Student: The target is the HK97 gp10 family phage protein from Sphingobium, possibly a single domain of it: MAKVDLSKFIDNSLKAEFEAKPYDISKDRSKLTARLEAALAQFTSNGNVKGPKLWKAKNGVVEFKAAVNGVDLTINGSTTNYIPESQFEPFLNALIEATNEGAFDTVFAAGAAAPAKTSGASKQKRNVSEASRLNIRVGGFRRGGKTDAEIRKQLTREGVDKAAIEAAIAYKRPGR

The starting nanobody, numbered sequentially, is: EVQLVESGGGLVQAGGSLRLSCVASGITFMKGLMAWYRQPPGNERDWVATILRRYIGYADSVKGRFTVSRDNAKNTLYLQMNSLEPEDTATYYCWDSRNRIWGQGTLVTVSS

This is the structural model for those sequences.
Amino acid sequence: MAKVDLSKFIDNSLKAEFEAKPYDISKDRSKLTARLEAALAQFTSNGNVKGPKLWKAKNGVVEFKAAVNGVDLTINGSTTNYIPESQFEPFLNALIEATNEGAFDTVFAAGAAAPAKTSGASKQKRNVSEASRLNIRVGGFRRGGKTDAEIRKQLTREGVDKAAIEAAIAYKRPGR
Amino acid sequence: EVQLVESGGGLVQAGGSLRLSCVASGITFMKGLMAWYRQPPGNERDWVATILRRYIGYADSVKGRFTVSRDNAKNTLYLQMNSLEPEDTATYYCWDSRNRIWGQGTLVTVSS
Repeated sequence: MAKVDLSKFIDNSLKAEFEAKPYDISKDRSKLTARLEAALAQFTSNGNVKGPKLWKAKNGVVEFKAAVNGVDLTINGSTTNYIPESQFEPFLNALIEATNEGAFDTVFAAGAAAPAKTSGASKQKRNVSEASRLNIRVGGFRRGGKTDAEIRKQLTREGVDKAAIEAAIAYKRPGR
Repeated sequence: EVQLVESGGGLVQAGGSLRLSCVASGITFMKGLMAWYRQPPGNERDWVATILRRYIGYADSVKGRFTVSRDNAKNTLYLQMNSLEPEDTATYYCWDSRNRIWGQGTLVTVSS
């Protein structure tokens, strides 16, 4: 007589699926777009709007990295990307649109199945370029009528490093 | 296609107030970042204020005196300018970040 084979009905690798929490892709879309929108506001306001530290600008180039739920986003085959500063605003607008259209949904779904233990993405959230803030300040002093000599004196009195002062005075806006 | 038209500029004495308006045509105007910029005579175009949802920022030189707001039903961006100073004299432009469009500008002259 046929023996009953219970193993053909059992798949204990399904324990992980049983214990999995429901995943809502629309929440990850909203998390990413909120971070991108904050970065856009931060970038266009020359740092006056506070936002996540997804980017820093140096030498006319923006270094950009984003993460959702501790999982780094891969764009063009890399998790860290370099964009000309003049293109960063349109890049962010395009990325927001792509996120809302579902371009990263499969990445979000795959990432949600395994809680991220990598700490790299979480360590990137706090760095705003001090050089960029200083460039904004120097621009403000010049609009207020200060000469470069007066600006050097003011910033030296505030304890700003001499090399940083000279870099900010020499800084030219990229493009236009 | 989005077009932006600023209005509300004029001649005002120091300490006075003006409200600038930027009226947009186009479906997506109020979903993206909008900003006010100004160009003083003989100078570069400078950022004044940014608004995106609840994210609002002001240049240090105007903080506390200027208020940006938007009315989505009217597709209109506003800049309320109080306690105006001669240094505020400029052509004011609205900027639509999503569509990368400038308005034509409205001149504000603040006399001392």

All structures here are predictions, and computation rather than measurement decides whether a change strengthens, weakens or maintains binding.

What does S97G do?

Tutor: The binder's Ser97, in CDR3, hydrogen-bonds to the target's Glu89 and Asn93. With glycine, the candidate ranks far lower than its parent, the best design so far, and has no reliable placement. Losing the hydroxyl and loosening the backbone probably both hurt.

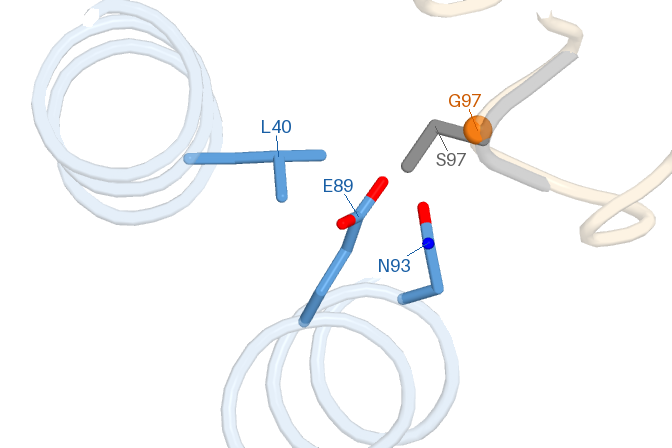
S97G near the target's Leu40, Glu89 and Asn93, with old side chains gray, new ones orange and target residues blue. These views use one predicted model apiece and draw its polar contacts as dashes; the description keeps to bonds found in a majority of the models.

Student: What about T50W/Y55F?

Tutor: Both CDR2 residues rest against the target's Ala41, and Tyr55 also meets its Ala38 and Val49. The pair is far inferior by the score, and its docking is uncertain. Tryptophan may crowd the helix, though neither replacement is isolated.

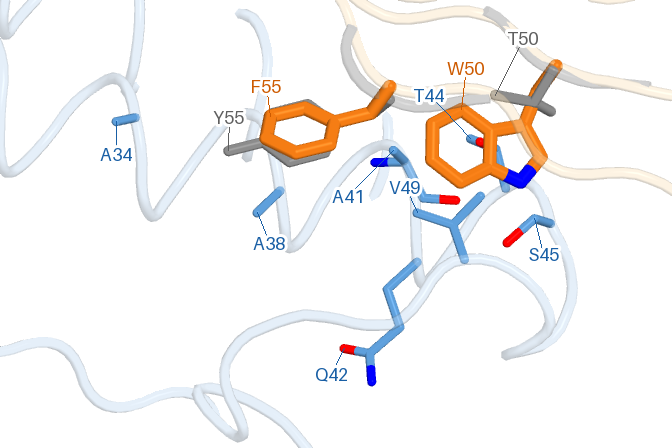
T50W/Y55F beside the target's Ala38, Ala41 and Val49.

Student: And L52I/S97K?

Tutor: Leu52, in CDR2, lies against the target's Glu37, while Ser97 bonds to its Glu89 and Asn93. This ranks far lower, with no dependable model of the complex. Losing serine could be enough to explain it, but isoleucine may contribute.

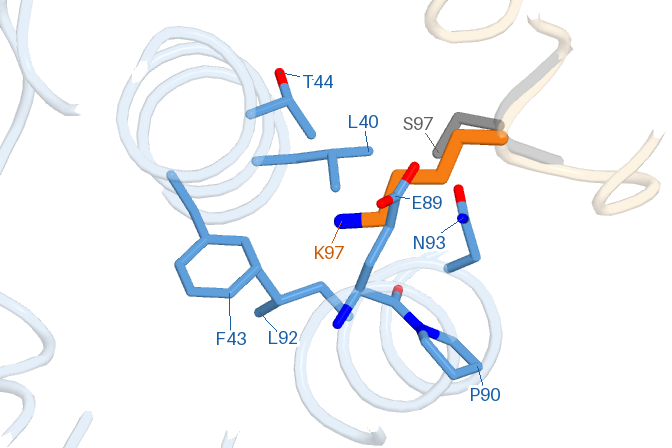
S97K near the target's Glu89 and Asn93.

Student: How does W95Y fare?

Tutor: Trp95, in CDR3, both packs against and hydrogen-bonds to the target's Glu89. Tyrosine is superior by the score, so this becomes the parent. Both interactions survive, and the smaller ring plausibly lets the binder settle differently. As it shifts, its framework Tyr37 bonds to the backbone of target Thr44, its Trp47 reaches target Val49, and its Arg98 forms a salt bridge with target Glu97. Binder Leu33 and Tyr55 let go of target Thr44 and Ala38, respectively.

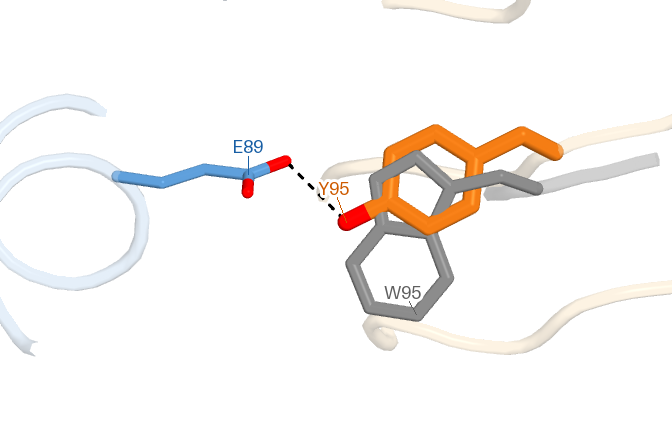
W95Y beside the target's Glu89.

Student: What happens with S97Q/R100Q?

Tutor: Ser97 still bonds to the target's Glu89 and Asn93, and Arg100, also in CDR3, leans on its Pro90. The candidate ranks far lower and cannot be positioned with confidence. Glutamine can hydrogen-bond, but may be too long to stand in for serine, and the binder also loses a positive charge near an acidic helix.

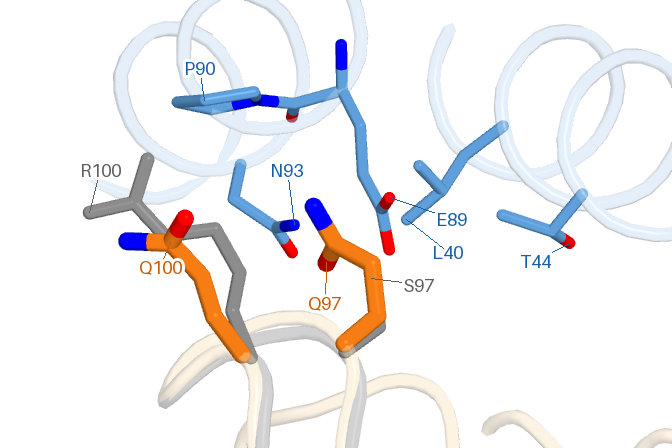
S97Q/R100Q near the target's Glu89, Pro90 and Asn93.

Student: And L33F/Y55T?

Tutor: Leu33, in CDR1, nestles against the target's Leu40 and Ala41, and Tyr55 against its Ala41 and Val49. By the score this is far inferior, with no trustworthy binding arrangement. A rigid ring may not fit where leucine does, though threonine could share the blame.

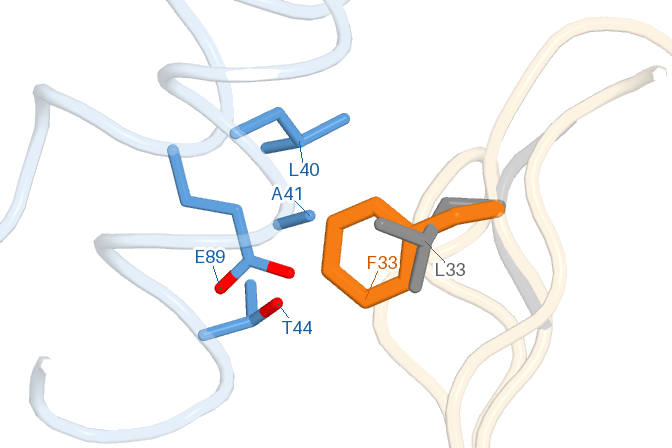
L33F near the target's Leu40, Ala41 and Thr44.

Student: What comes of F29S/Y55V?

Tutor: Phe29, in CDR1, has no consistent contact, while Tyr55 covers the target's Ala41 and Val49. The pair ranks higher and is carried forward. Ser29 also stays clear, and Val55 only grazes the target's Ala38, Ala41 and Val49. The binder's Arg54 gains a hydrogen bond to target Thr33 and a salt bridge to target Glu37. Less bulk may let CDR2 approach the helix, but the credit cannot be divided.

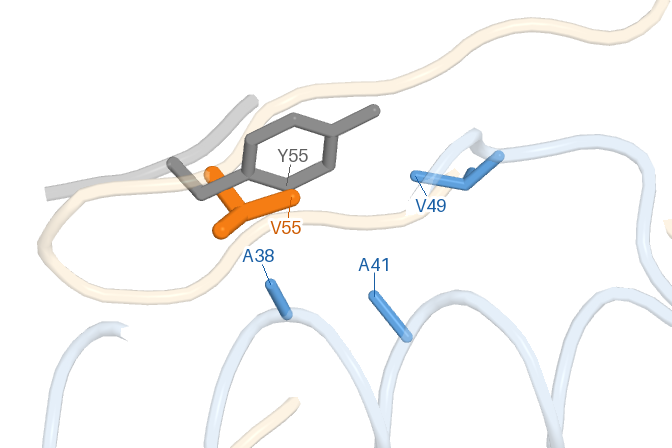
Y55V beside the target's Ala38, Ala41 and Val49.

Student: What about L52G/R54S?

Tutor: Leu52 presses on the target's Glu37. Arg54 pairs with that same glutamate, bonds to target Thr33 and touches target Ala34. The candidate is superior by the score and becomes the parent. Gly52 hardly reaches the target, but Ser54 keeps the Ala34 contact and bonds to Glu37 through both side chain and backbone. Binder Arg53 trades its salt bridge with Glu37 for a backbone hydrogen bond, Val55 packs against that glutamate, and Arg100 gains a salt bridge to target Glu89. Together, the smaller residues seem to let the loop backbone close around Glu37.

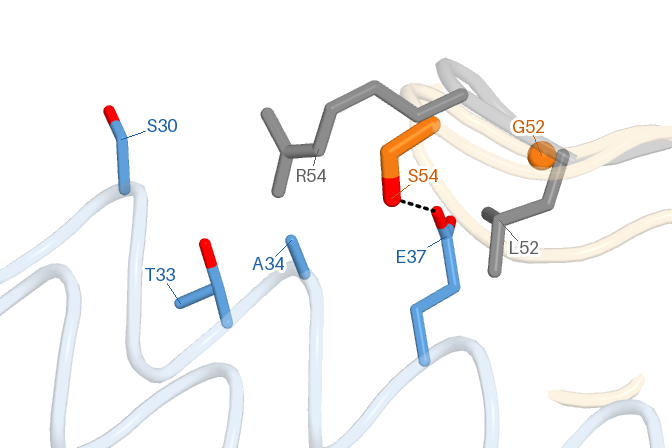
L52G/R54S near the target's Thr33, Ala34 and Glu37.

Student: And G52A/R53H?

Tutor: Gly52 just brushes the target's Glu37, which Arg53 holds through its backbone. The ranking is about level, so the parent stays. Ala52 packs against Glu37, His53 keeps the backbone bond, and binder Val55 moves from target Ala41 to Ala38. There appears to be room for a methyl group, without clear benefit.

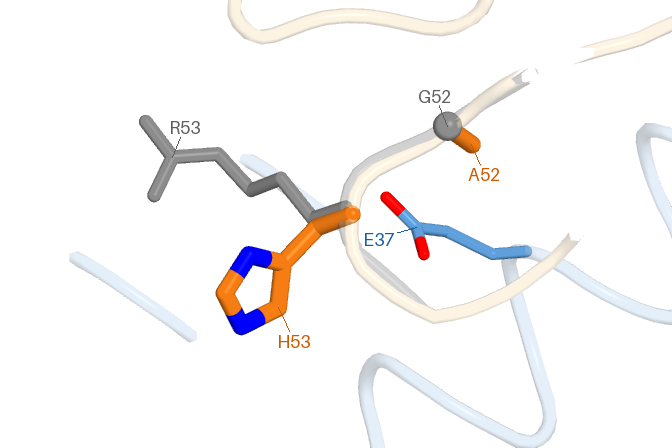
G52A/R53H beside the target's Glu37.

Student: What does S97R do?

Tutor: It replaces the serine bonded to the target's Glu89 and Asn93, and ranks far lower. Arg97 makes a salt bridge to target Glu89, packs against Leu40 and Thr44, and hydrogen-bonds to the latter. But the Asn93 bonds vanish and the binder shifts, breaking the backbone-mediated bonds from its Tyr37 to target Thr44 and its Arg53 to target Glu37. The long side chain apparently gains contacts by displacing a better arrangement.

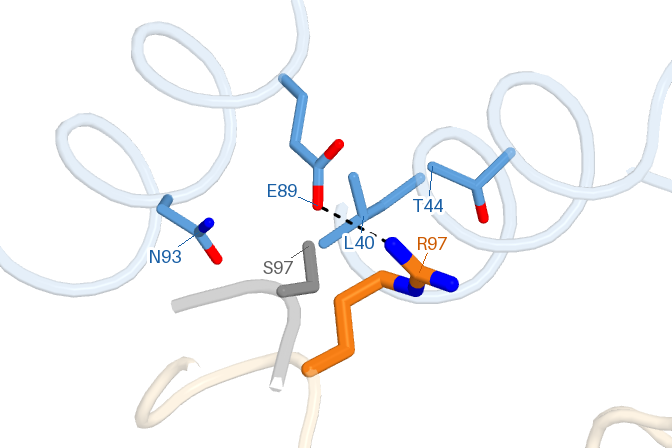
S97R among the target's Leu40, Thr44, Glu89 and Asn93.

Student: How about R53H alone?

Tutor: Arg53 bonds to the target's Glu37 through its backbone. The score is essentially unchanged, and the parent is kept. His53 makes the same bond, which likely explains why the side chain matters little.

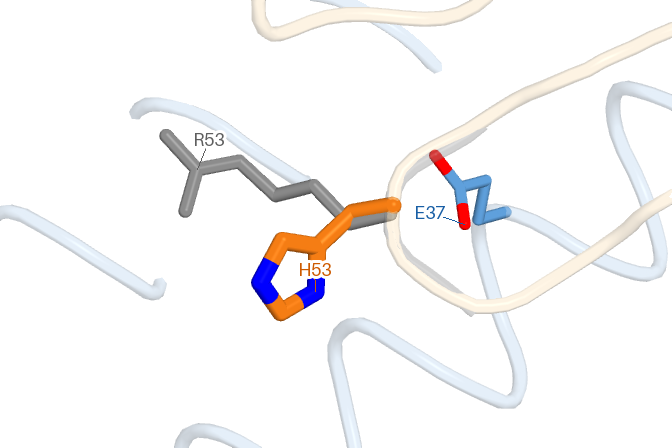
R53H beside the target's Glu37.

Student: And R100Y?

Tutor: Arg100 has a salt bridge with the target's Glu89 and rests on its Pro90. Tyrosine ranks lower. It packs against both residues but is uncharged, suggesting that packing cannot make up for the ion pair.

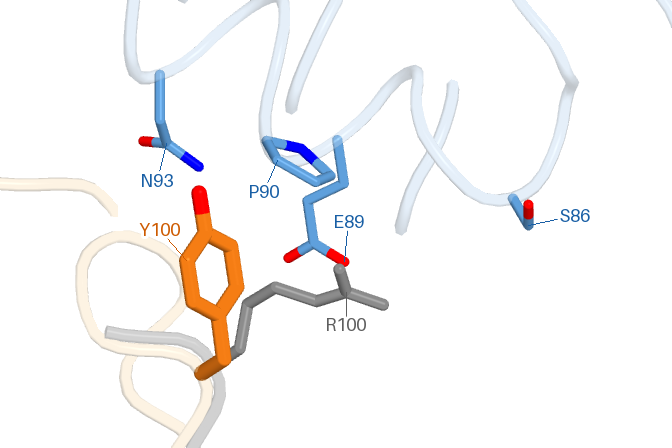
R100Y near the target's Glu89 and Pro90.

Student: What happens with G52K/Y95A?

Tutor: Gly52 skims the target's Glu37, and Tyr95 packs against and bonds to its Glu89. This candidate is far inferior by the score. Neither new residue holds a contact, and the binder moves, pulling its Leu33 off target Leu40 and Ala41. Losing the ring is a plausible cause, though lysine's part is unresolved.

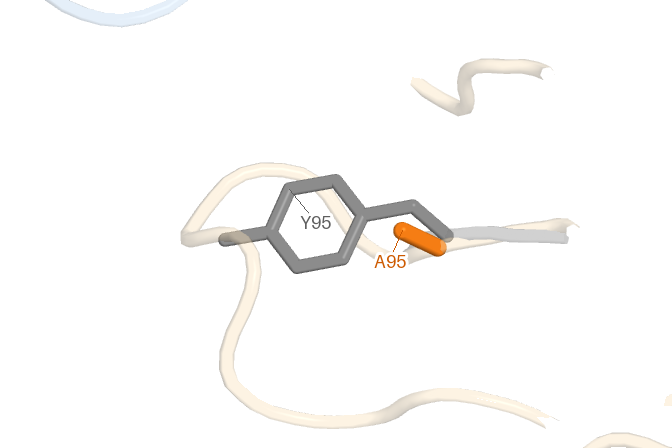
Close-up of the binder's Y95A replacement.

Student: What about Y95S?

Tutor: Here only the tyrosine against the target's Glu89 changes, and the candidate ranks far lower. Ser95 has no lasting contact, and binder residues 53 and 54 lose their backbone bonds to target Glu37, although Arg53 regains its salt bridge. A hydroxyl evidently needs the ring's reach and bulk here.

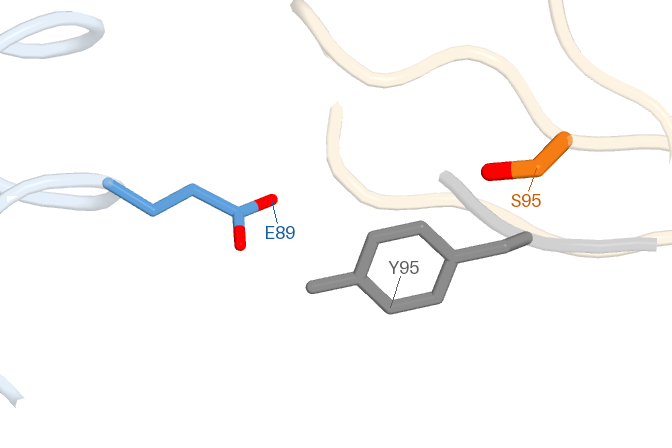
Y95S near the target's Glu89.

Student: And G52D/R98H?

Tutor: Gly52 lies at the edge of the target's Glu37, and Arg98, in CDR3, pairs with its Glu97. The result is far inferior by the score, with no convincing docked structure. Aspartate might repel Glu37, and the mostly neutral histidine would probably forfeit the salt bridge. Either could be responsible.

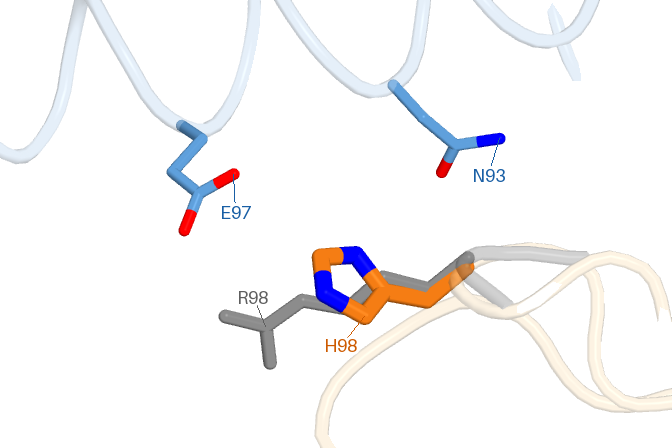
R98H near the target's Asn93 and Glu97.

Student: How does L33W/T50Y do?

Tutor: Leu33 sits on the target's Leu40 and Ala41, and Thr50 lightly touches that alanine. The pair ranks far lower, leaving the binder's placement uncertain. Two large rings probably overfill the space against the helix.

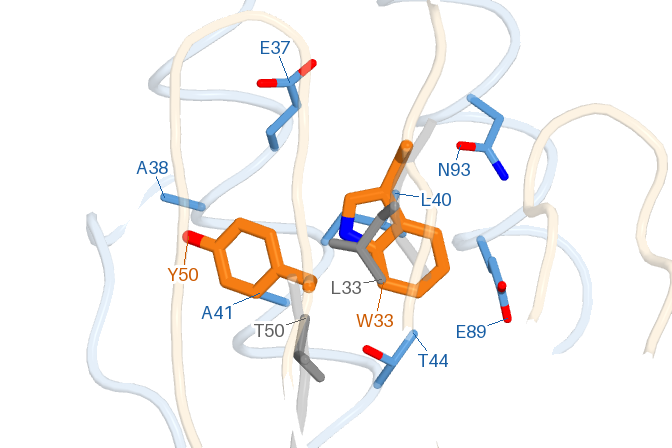
L33W/T50Y near the target's Leu40, Ala41 and Thr44.

Student: And L33Y/S97G?

Tutor: Leu33 contacts the target's Leu40 and Ala41, and Ser97 its Glu89 and Asn93. This ranks far lower, and no reliable complex emerges. S97G was already very costly alone in the starting design, so little can be concluded about tyrosine.

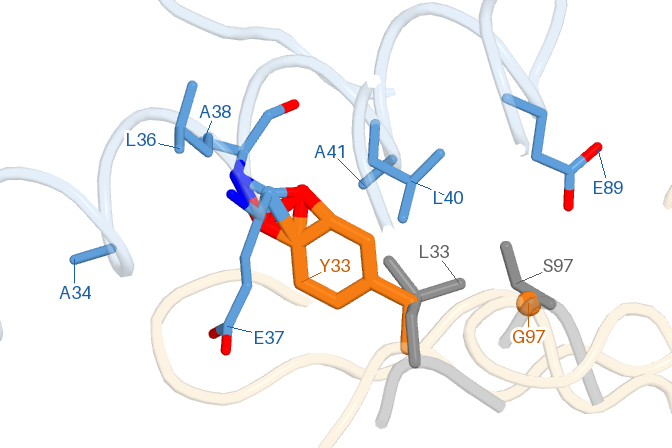
L33Y/S97G near the target's Leu40, Ala41 and Glu89.

Student: Which design is best overall?

Tutor: The one carrying F29S/L52G/R54S/Y55V/W95Y ranks far higher than the start and has a confidently predicted interface: EVQLVESGGGLVQAGGSLRLSCVASGITSMKGLMAWYRQPPGNERDWVATIGRSVIGYADSVKGRFTVSRDNAKNTLYLQMNSLEPEDTATYYCYDSRNRIWGQGTLVTVSS

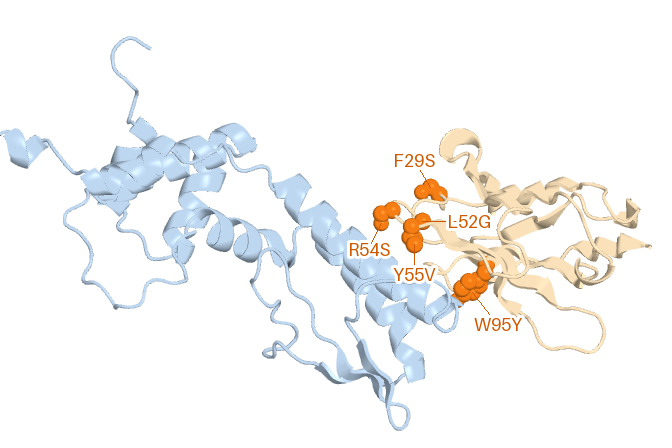
The final complex, with the target pale blue, the binder pale orange and the side chains that differ from the start as orange spheres.

Student: So what does this target want from a binder?

Tutor: The predictions favor a CDR3 matched to the acidic helix bearing the target's Glu89, Asn93 and Glu97. That means a hydrogen-bonding aromatic at binder position 95, tyrosine ahead of tryptophan, a compact serine at 97, and arginines at 98 and 100, although 98 is never changed alone.

Around the target's Glu37, they favor a CDR2 that bonds through its backbone, with glycine or alanine at 52, serine at 54 and valine at 55, while 53 accepts arginine or histidine. The binder's Leu33 covers target Leu40 and Ala41, and its framework Tyr37 and Trp47 hold the stretch from target Thr44 to Val49.

They argue against replacing the binder's Ser97, shrinking its Tyr95 or removing the charge at 100. Aromatic rings at 33 or 50 and charges at 52 also look unfavorable, though that evidence comes only from paired replacements.